The target is a DUF1798 family protein from Bacillales.

Target sequence: MEQRLIQLTQELLGKNKAAMDQYLTKTKKEGYEVDFYGEVKPFADEIRTLTEEWKPLALKWVENNRPKYIHLPQINDTFDNLNFIAVFAFQLDTREKRFTEMIKSIDYVLSTLLDRLLS

Starting minibinder sequence: MKKSGKLSSEEAIKYAFEYLIEALKSGNLTKEDLDDIQLILLFVFAKARQYDPDAYDRLWEELEKRASPKNPEIKEIFEKVKKVLQ

In silico complex, binder last:
């Protein structure tokens, strides 16, 4: 049970980094044309599948173990934010700072949770 | 009718918006349909919001006129998407 939560948290950290990498190396490049069915949907579906298994496990673990610096609302917010950045990674936006802040918030929660799981 | 392979941005938006209209008129939405609706709403409306705020408002109005959602899950998805795109 904890091992599965560790694995899912690690995979989601990887997806979060991949979203930022997609944005910086492809989406921001001049001439980029998004391929919704070839790029966005497959990526978003992977994140949704992972987050749907991750969320109930993370909520239960945080409730039972009461780790420092992680609270139940942050788990719910991270679920939503991961599914938002799955799309925003493919779209150039004048609100780039908001996207970057979501990436950082996700990274903080997942990294902190993983650190507590491995302690 | 879906095309495999790469679509242009304009074609992708047009196709996604037509999917939204047809899905919202359907009476038998699966979980996968709800997930696809949320994803497509984010994609279409984030792009519209970026290019023209008036187009963003008009698209929400058009969507609600053509496919007035009664399903509580759809209403919740609409509210969630509107909030994140605010």
């Amino acid at each position: 049970m904890e091992q599965r939560l560790i694995q899912l948290t690690q995979e989601l950290l990887g997806k979060n980094k991949a979203a930022m990498d997609q944005y910086l190396t492809k989406t921001k490049k001049e001439g980029y044309e998004v391929d919704f069915y070839g790029e966005v949907k497959p990526f978003a579906d992977e994140i949704r599948t992972l987050t749907e298994e991750w969320k109930p496990l993370a909520l239960k673990w945080v409730e039972n173990n009461r780790p420092k610096y992680i609270h139940l609302p942050q788990i719910n917010d991270t679920f939503d934010n991961l599914n938002f950045i799955a799309v925003f990674a493919f779209q150039l936006d004048t609100r780039e700072k908001r996207f970057t802040e979501m990436i950082k918030s996700i990274d903080y929660v997942l990294s902190t949770l993983l650190d507590r799981l491995l302690s | 009718m879906k095309k495999s392979g790469k679509l242009s941005s304009e074609e992708a938006i047009k196709y996604a918006f037509e999917y939204l209209i047809e899905a919202l008129k359907s009476g038998n939405l699966t979980k996968e349909d709800l997930d696809d609706i949320q994803l497509i709403l984010l994609f279409v409306f984030a792009k519209a919001r970026q290019y023209d705020p008036d187009a963003y408002d008009r698209l929400w109005e058009e969507l609600e006129k053509r496919a007035s959602p009664k399903n509580p899950e759809i209403k919740e998805i609409f509210e969630k998407v509107k909030k994140v795109l605010q």

All structures and changes in binding described here are computed predictions, not measurements.

The first variant swaps binder G to M at position 5, D to E at 35, K to R at 80 and V to T at 84. Predicted binding is weaker than for the starting design, which remains the baseline. In binder helix 4, R80 loses the salt bridge that lysine makes with target D80, and the more polar T84 still touches target F84 but not F88. E35 keeps a salt bridge to target R48, and the M5 backbone hydrogen-bonds to target D35. The pose also shifts, which makes blame hard to assign.

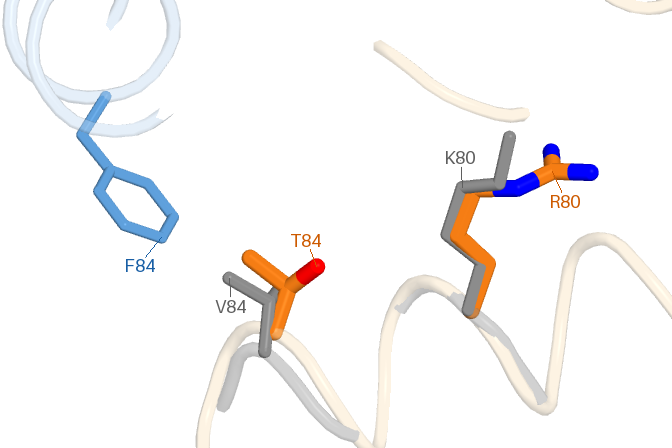
V to T at 84 and K to R at 80 near target F84, with the old binder laid onto the new pose, old side chains gray, new ones orange and target residues blue. Each close-up shows one of several predicted models, with close polar atoms joined by dashes; the text counts only contacts that most of the models share.

Swapping S to E at position 8, L to Y at 39 and L to R at 85 is expected to hurt greatly. In helix 2, Y39 retains leucine's packing on target F36, K41, A44 and V87 and adds hydrogen bonds to A44 and D45. However, R85 gives up packing on target F88, and E8 sits near the like-charged target E33. These costs may outweigh the new bonds.

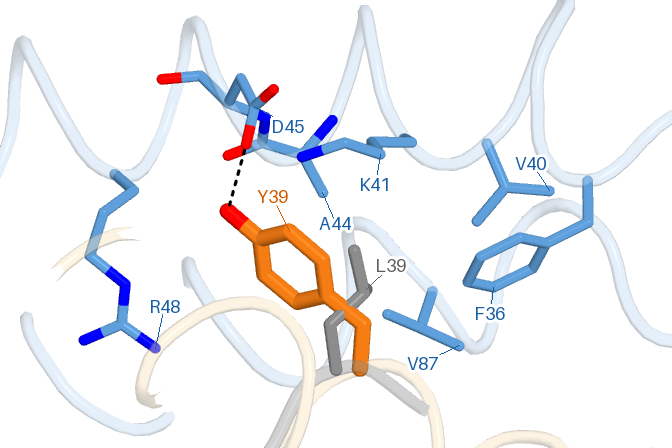
L to Y at 39, with target F36, K41, A44, D45 and V87.

With L to T at position 39 and A to N at 46, the predicted effect is positive, and this variant becomes the baseline. The smaller T39 packs only on target F36. Further along helix 2, where alanine hardly reaches target F88 and Q91, N46 packs on both and hydrogen-bonds to Q91. That polar fit plausibly helps, though neither swap is tested alone.

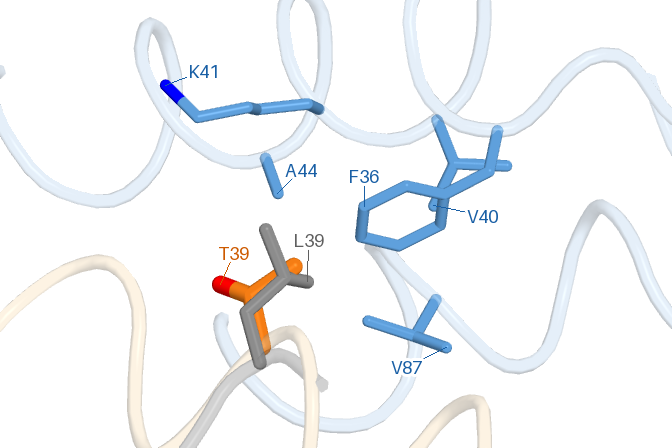
L to T at 39, with target F36, K41, A44 and V87.

A variant with Q to R at position 38 and Q to I at 50 ranks about level with the baseline and is not kept. R38 replaces a hydrogen bond to target R48 with a close approach of like charges. I50 still packs on target D93 but cannot hydrogen-bond to the L92 backbone. Neither of glutamine's bonds appears essential.

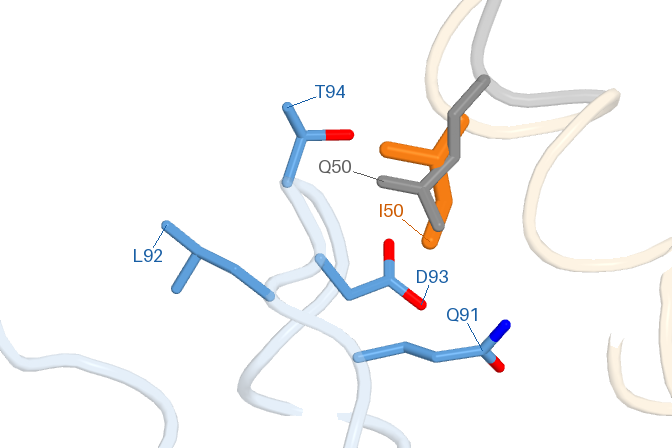
Q to I at 50, with target residues Q91 to T94.

Changing K to N at position 31, D to E at 35, Q to N at 38 and Q to E at 50 makes predicted binding much weaker. No reliable pose emerges, so the new contacts are unknown. Removing the charge that pairs with target E52, while adding an acid near target D93, could be unfavorable.

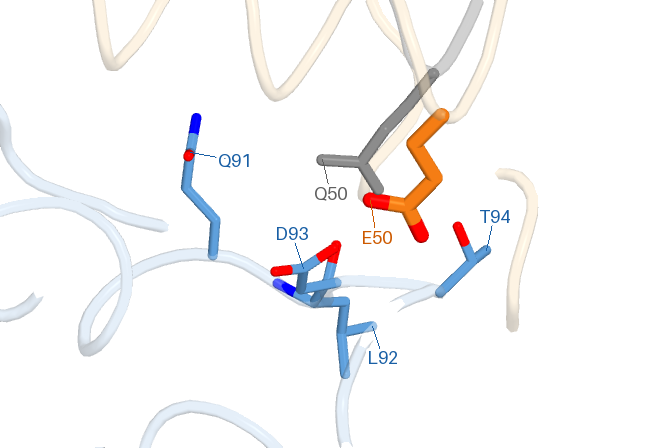
Q to E at 50, with target residues Q91 to T94.

For I to K at position 40, N to F at 46 and Q to W at 50, the predicted effect is strongly negative. The binder cannot be placed with confidence. The swaps put a charge where isoleucine packs on target F36, and bulky rings where amides hydrogen-bond to target Q91 and L92; any of these might disrupt the fit.

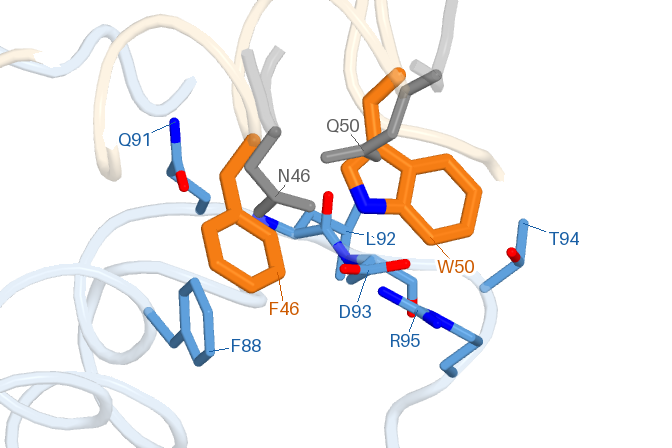
Q to W at 50 and N to F at 46, laid onto the earlier pose, with target F88 and Q91 to R95.

The next variant carries K to L at position 31, Q to G at 50, E to I at 64 and Q to D at 86, and it ranks lower. L31 loses the salt bridge to target E52, G50 loses its hold on target L92 and D93, and D86 keeps a backbone hydrogen bond to target R95 but not R98. Position 64 stays off the interface. Binder N46 and K47 gain contacts with target T94 and D93, respectively, apparently without making up the difference.

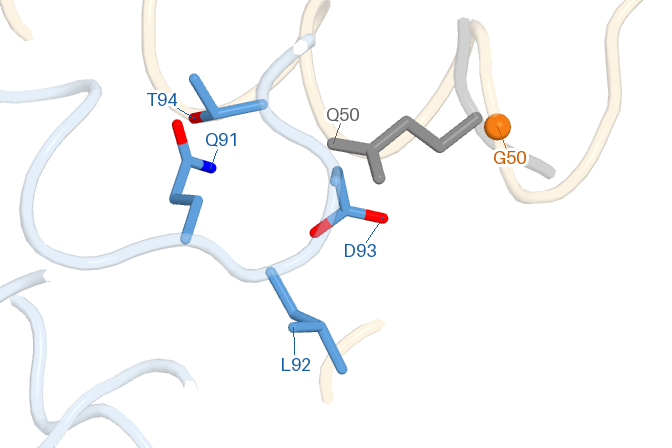
Q to G at 50, with target residues Q91 to T94.

Together, F to M at position 43 and N to R at 46 are expected to hurt badly. The resulting pose is too uncertain to read. In the baseline, F43 packs among target V34, F36, V40, V87 and Q91. Flexible methionine may fill this largely nonpolar site less well, and arginine may be too long to replace N46 beside target Q91.

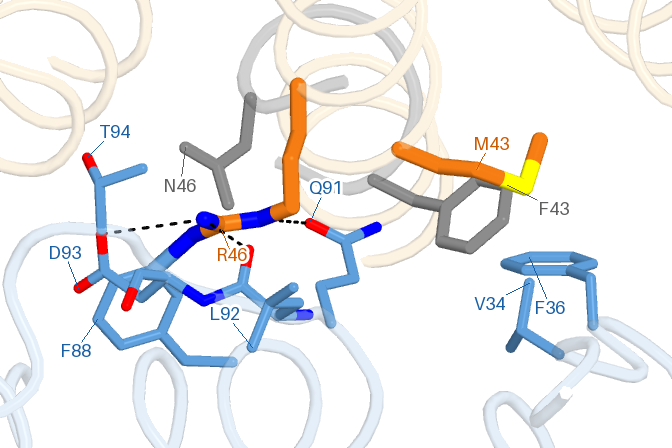
F to M at 43 and N to R at 46, with target V34, F36, F88 and Q91.

Predicted binding is far weaker after swapping D to L at position 36 and L to D at 85. L36 packs on target F36 and K41 but forfeits the salt bridge to K41. D85 makes no lasting contact where leucine covers target F88, and binder N46 also leaves that ring. Each swap seems to give its site the opposite of the chemistry it favors.

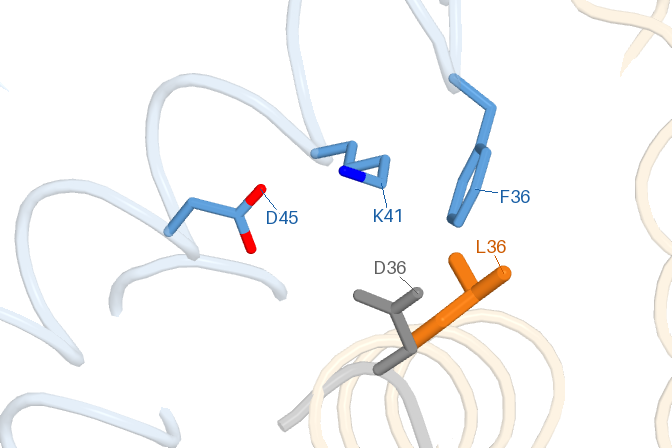
D to L at 36, with target F36, K41 and D45.

Combining K to P at position 31, Q to H at 38, F to W at 43 and K to R at 83 ranks far lower. Without a dependable pose, the cause is open. Proline cannot pair with target E52 and may disturb helix 2, while tryptophan may crowd the site around target F36 and V87.

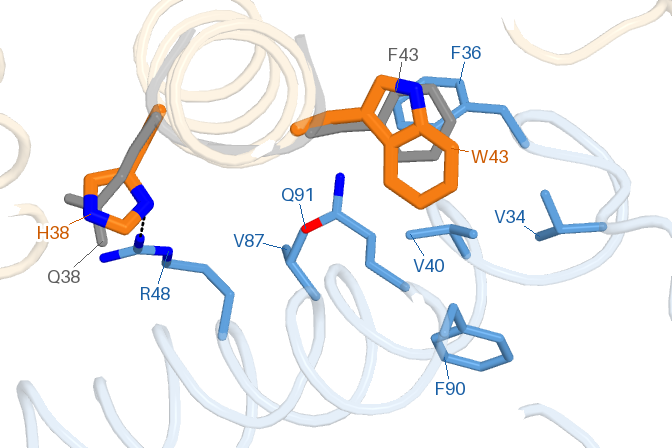
F to W at 43 and Q to H at 38, with target V34, F36, V40, R48 and V87.

Swapping G to S at position 5, Q to F at 38 and L to A at 42 is expected to help, and all three enter the baseline. S5, in a loop, gains a hydrogen bond to target D35. F38 trades glutamine's hydrogen bond to target R48 for packing on R48, N83 and F84. A42 still touches target F84 and V87, though no longer F88, and may leave room for the new ring. Binder V81 and V84 also gain packing on target F84 and M102, respectively.

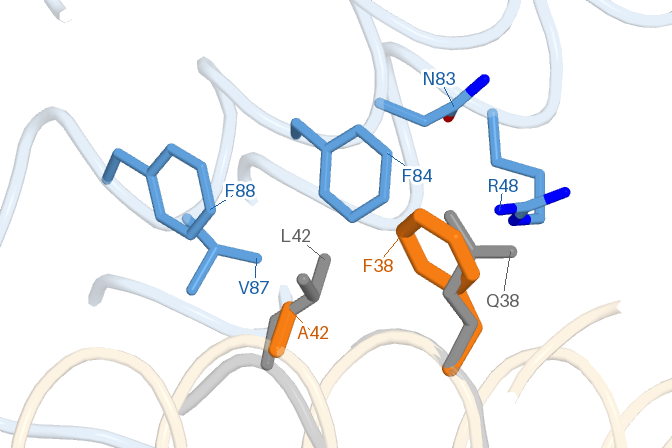
L to A at 42 and Q to F at 38, with target R48, N83, F84, V87 and F88.

With A to V at position 16, D to E at 36, K to D at 47 and Y to H at 51, predicted binding is essentially unchanged, and the baseline stands. E36 exchanges the salt bridge with target K41 for packing on it and a hydrogen bond to target Y37, perhaps an even trade. The other positions have little or no target contact before or after.

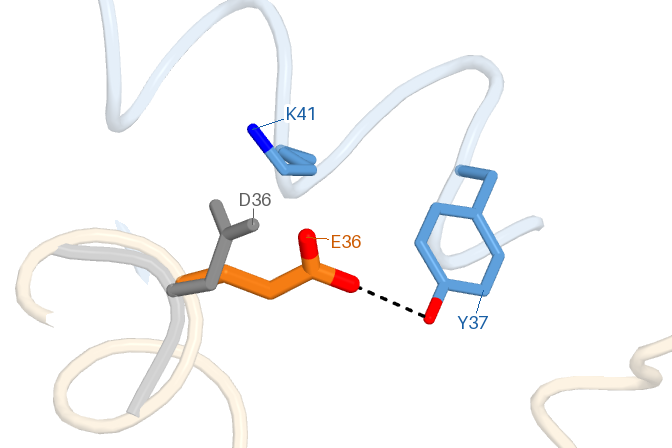
D to E at 36, with target Y37 and K41.

The predicted effect of D to W at position 36, F to H at 43, K to L at 47 and Y to L at 51 is sharply negative. No trustworthy placement is found. Likely contributors are the loss of the acid facing target K41 and a smaller, more polar ring in the nonpolar site around target F36.

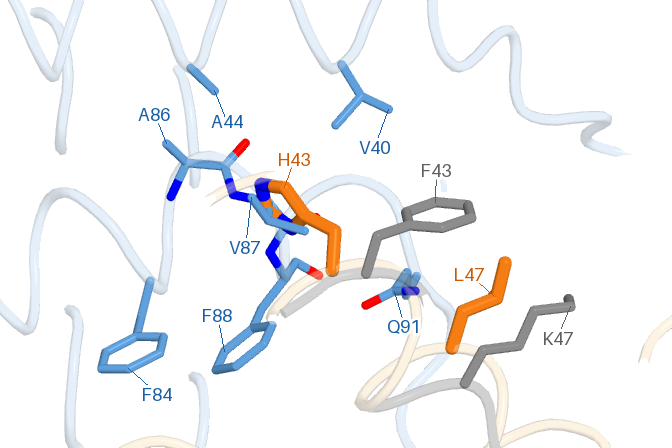
F to H at 43 and K to L at 47, laid onto the earlier pose, with target V40, F84, V87, F88 and Q91.

A variant pairing D to Y at position 36 with K to V at 80 ranks far below the baseline. Its pose is unresolved, but the swaps remove the binder's salt bridges to target K41 and D80, which may help hold helices 2 and 4 in place.

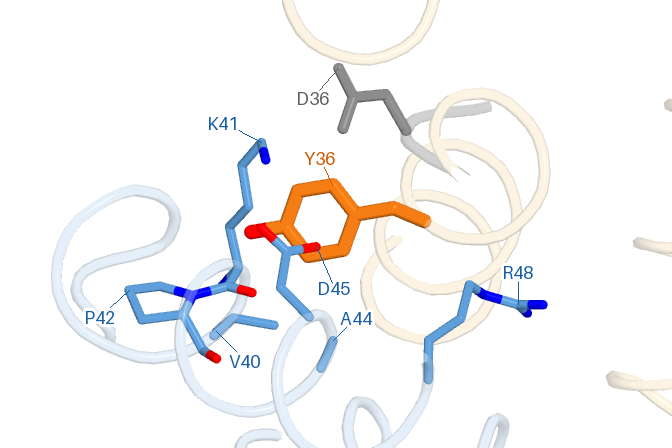
D to Y at 36, laid onto the earlier pose, with target K41, A44, D45 and R48.

Swapping S to K at position 26, G to P at 27, I to M at 40 and Q to G at 50 gives stronger predicted binding and a new baseline. Loop positions 26 and 27 stay clear of the target, and M40 packs on target F36 as isoleucine does. G50 gives up hydrogen bonds to the backbone of target L92, D93 and T94, while binder N46 gains one to T94 and K47 packs on D93. The contacts do not clearly explain the gain, since G50 and these new contacts also occur in an earlier, lower-ranking variant.

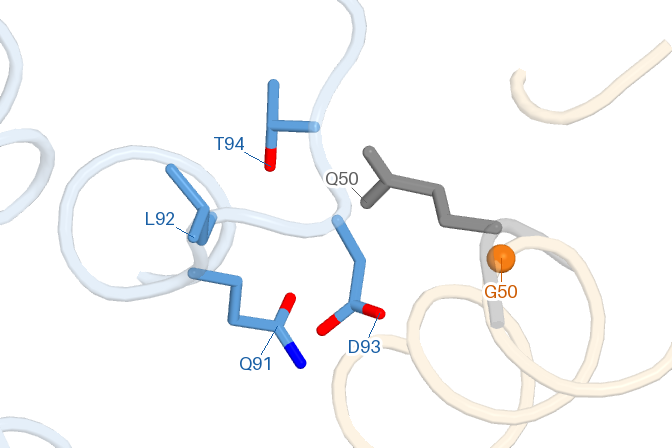
Q to G at 50, with target residues Q91 to T94.

Changing T to Q at position 39, A to M at 42 and F to Q at 43 is expected to hurt severely. The variant has no well-defined pose. Longer side chains at 39 and 42 may crowd target F36 and F84, and Q43 offers a polar amide to a site that appears to favor an aromatic ring.

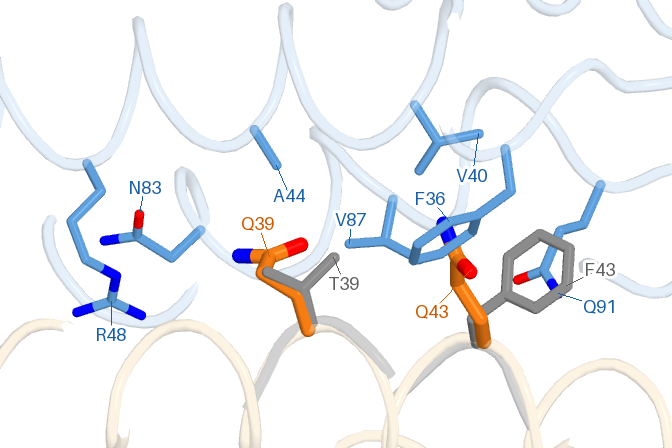
F to Q at 43 and T to Q at 39, laid onto the earlier pose, with target F36, V40, V87 and Q91.

The best design overall carries binder S5, K26, P27, F38, T39, M40, A42, N46 and G50. It ranks far higher than the start, with a confidently predicted interface.

Final sequence: MKKSSKLSSEEAIKYAFEYLIEALKKPNLTKEDLDDIFTMLAFVFNKARGYDPDAYDRLWEELEKRASPKNPEIKEIFEKVKKVLQ

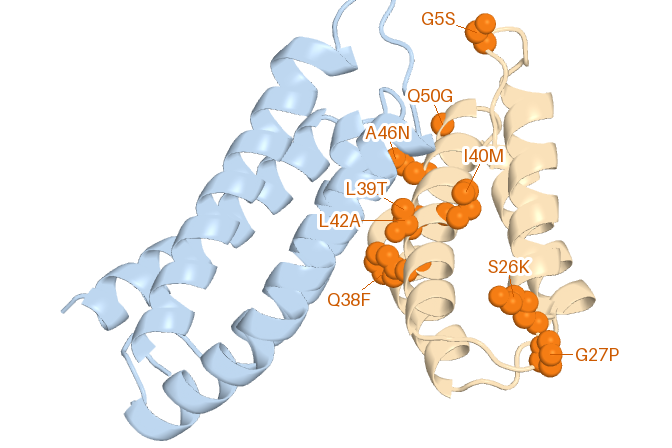
The whole final complex, with the target pale blue, the binder pale orange and side chains that differ from the start as orange spheres.

The predictions favor a binder that covers two nonpolar patches of this target, although no swap is tested alone. On the patch formed by target V34, F36, V40 and V87, they favor phenylalanine at binder position 43, supported by compact T39 and nonpolar M40. On the patch around target F84 and F88, they favor aromatic F38, small A42 and aliphatic V81, V84 and L85 from the binder.

Around these patches, the favored design pairs opposite charges: binder K31 with target E52, binder D35 with target R48, binder D36 with target K41, and binder K80 with target D80. Glutamate appears tolerated at 36. A small amide at binder position 46 suits target Q91 and T94, while position 50 can do without a side chain.

The predictions argue against replacing binder F43, since every variant with M, W, H or Q there loses a reliable pose. They also disfavor variants with a charge at 85, a bulky residue at 46, a hydrophobic or aromatic residue at 36, or no lysine at 31 or 80. Added hydrogen bonds do not guarantee stronger predicted binding, particularly when nonpolar packing is lost elsewhere.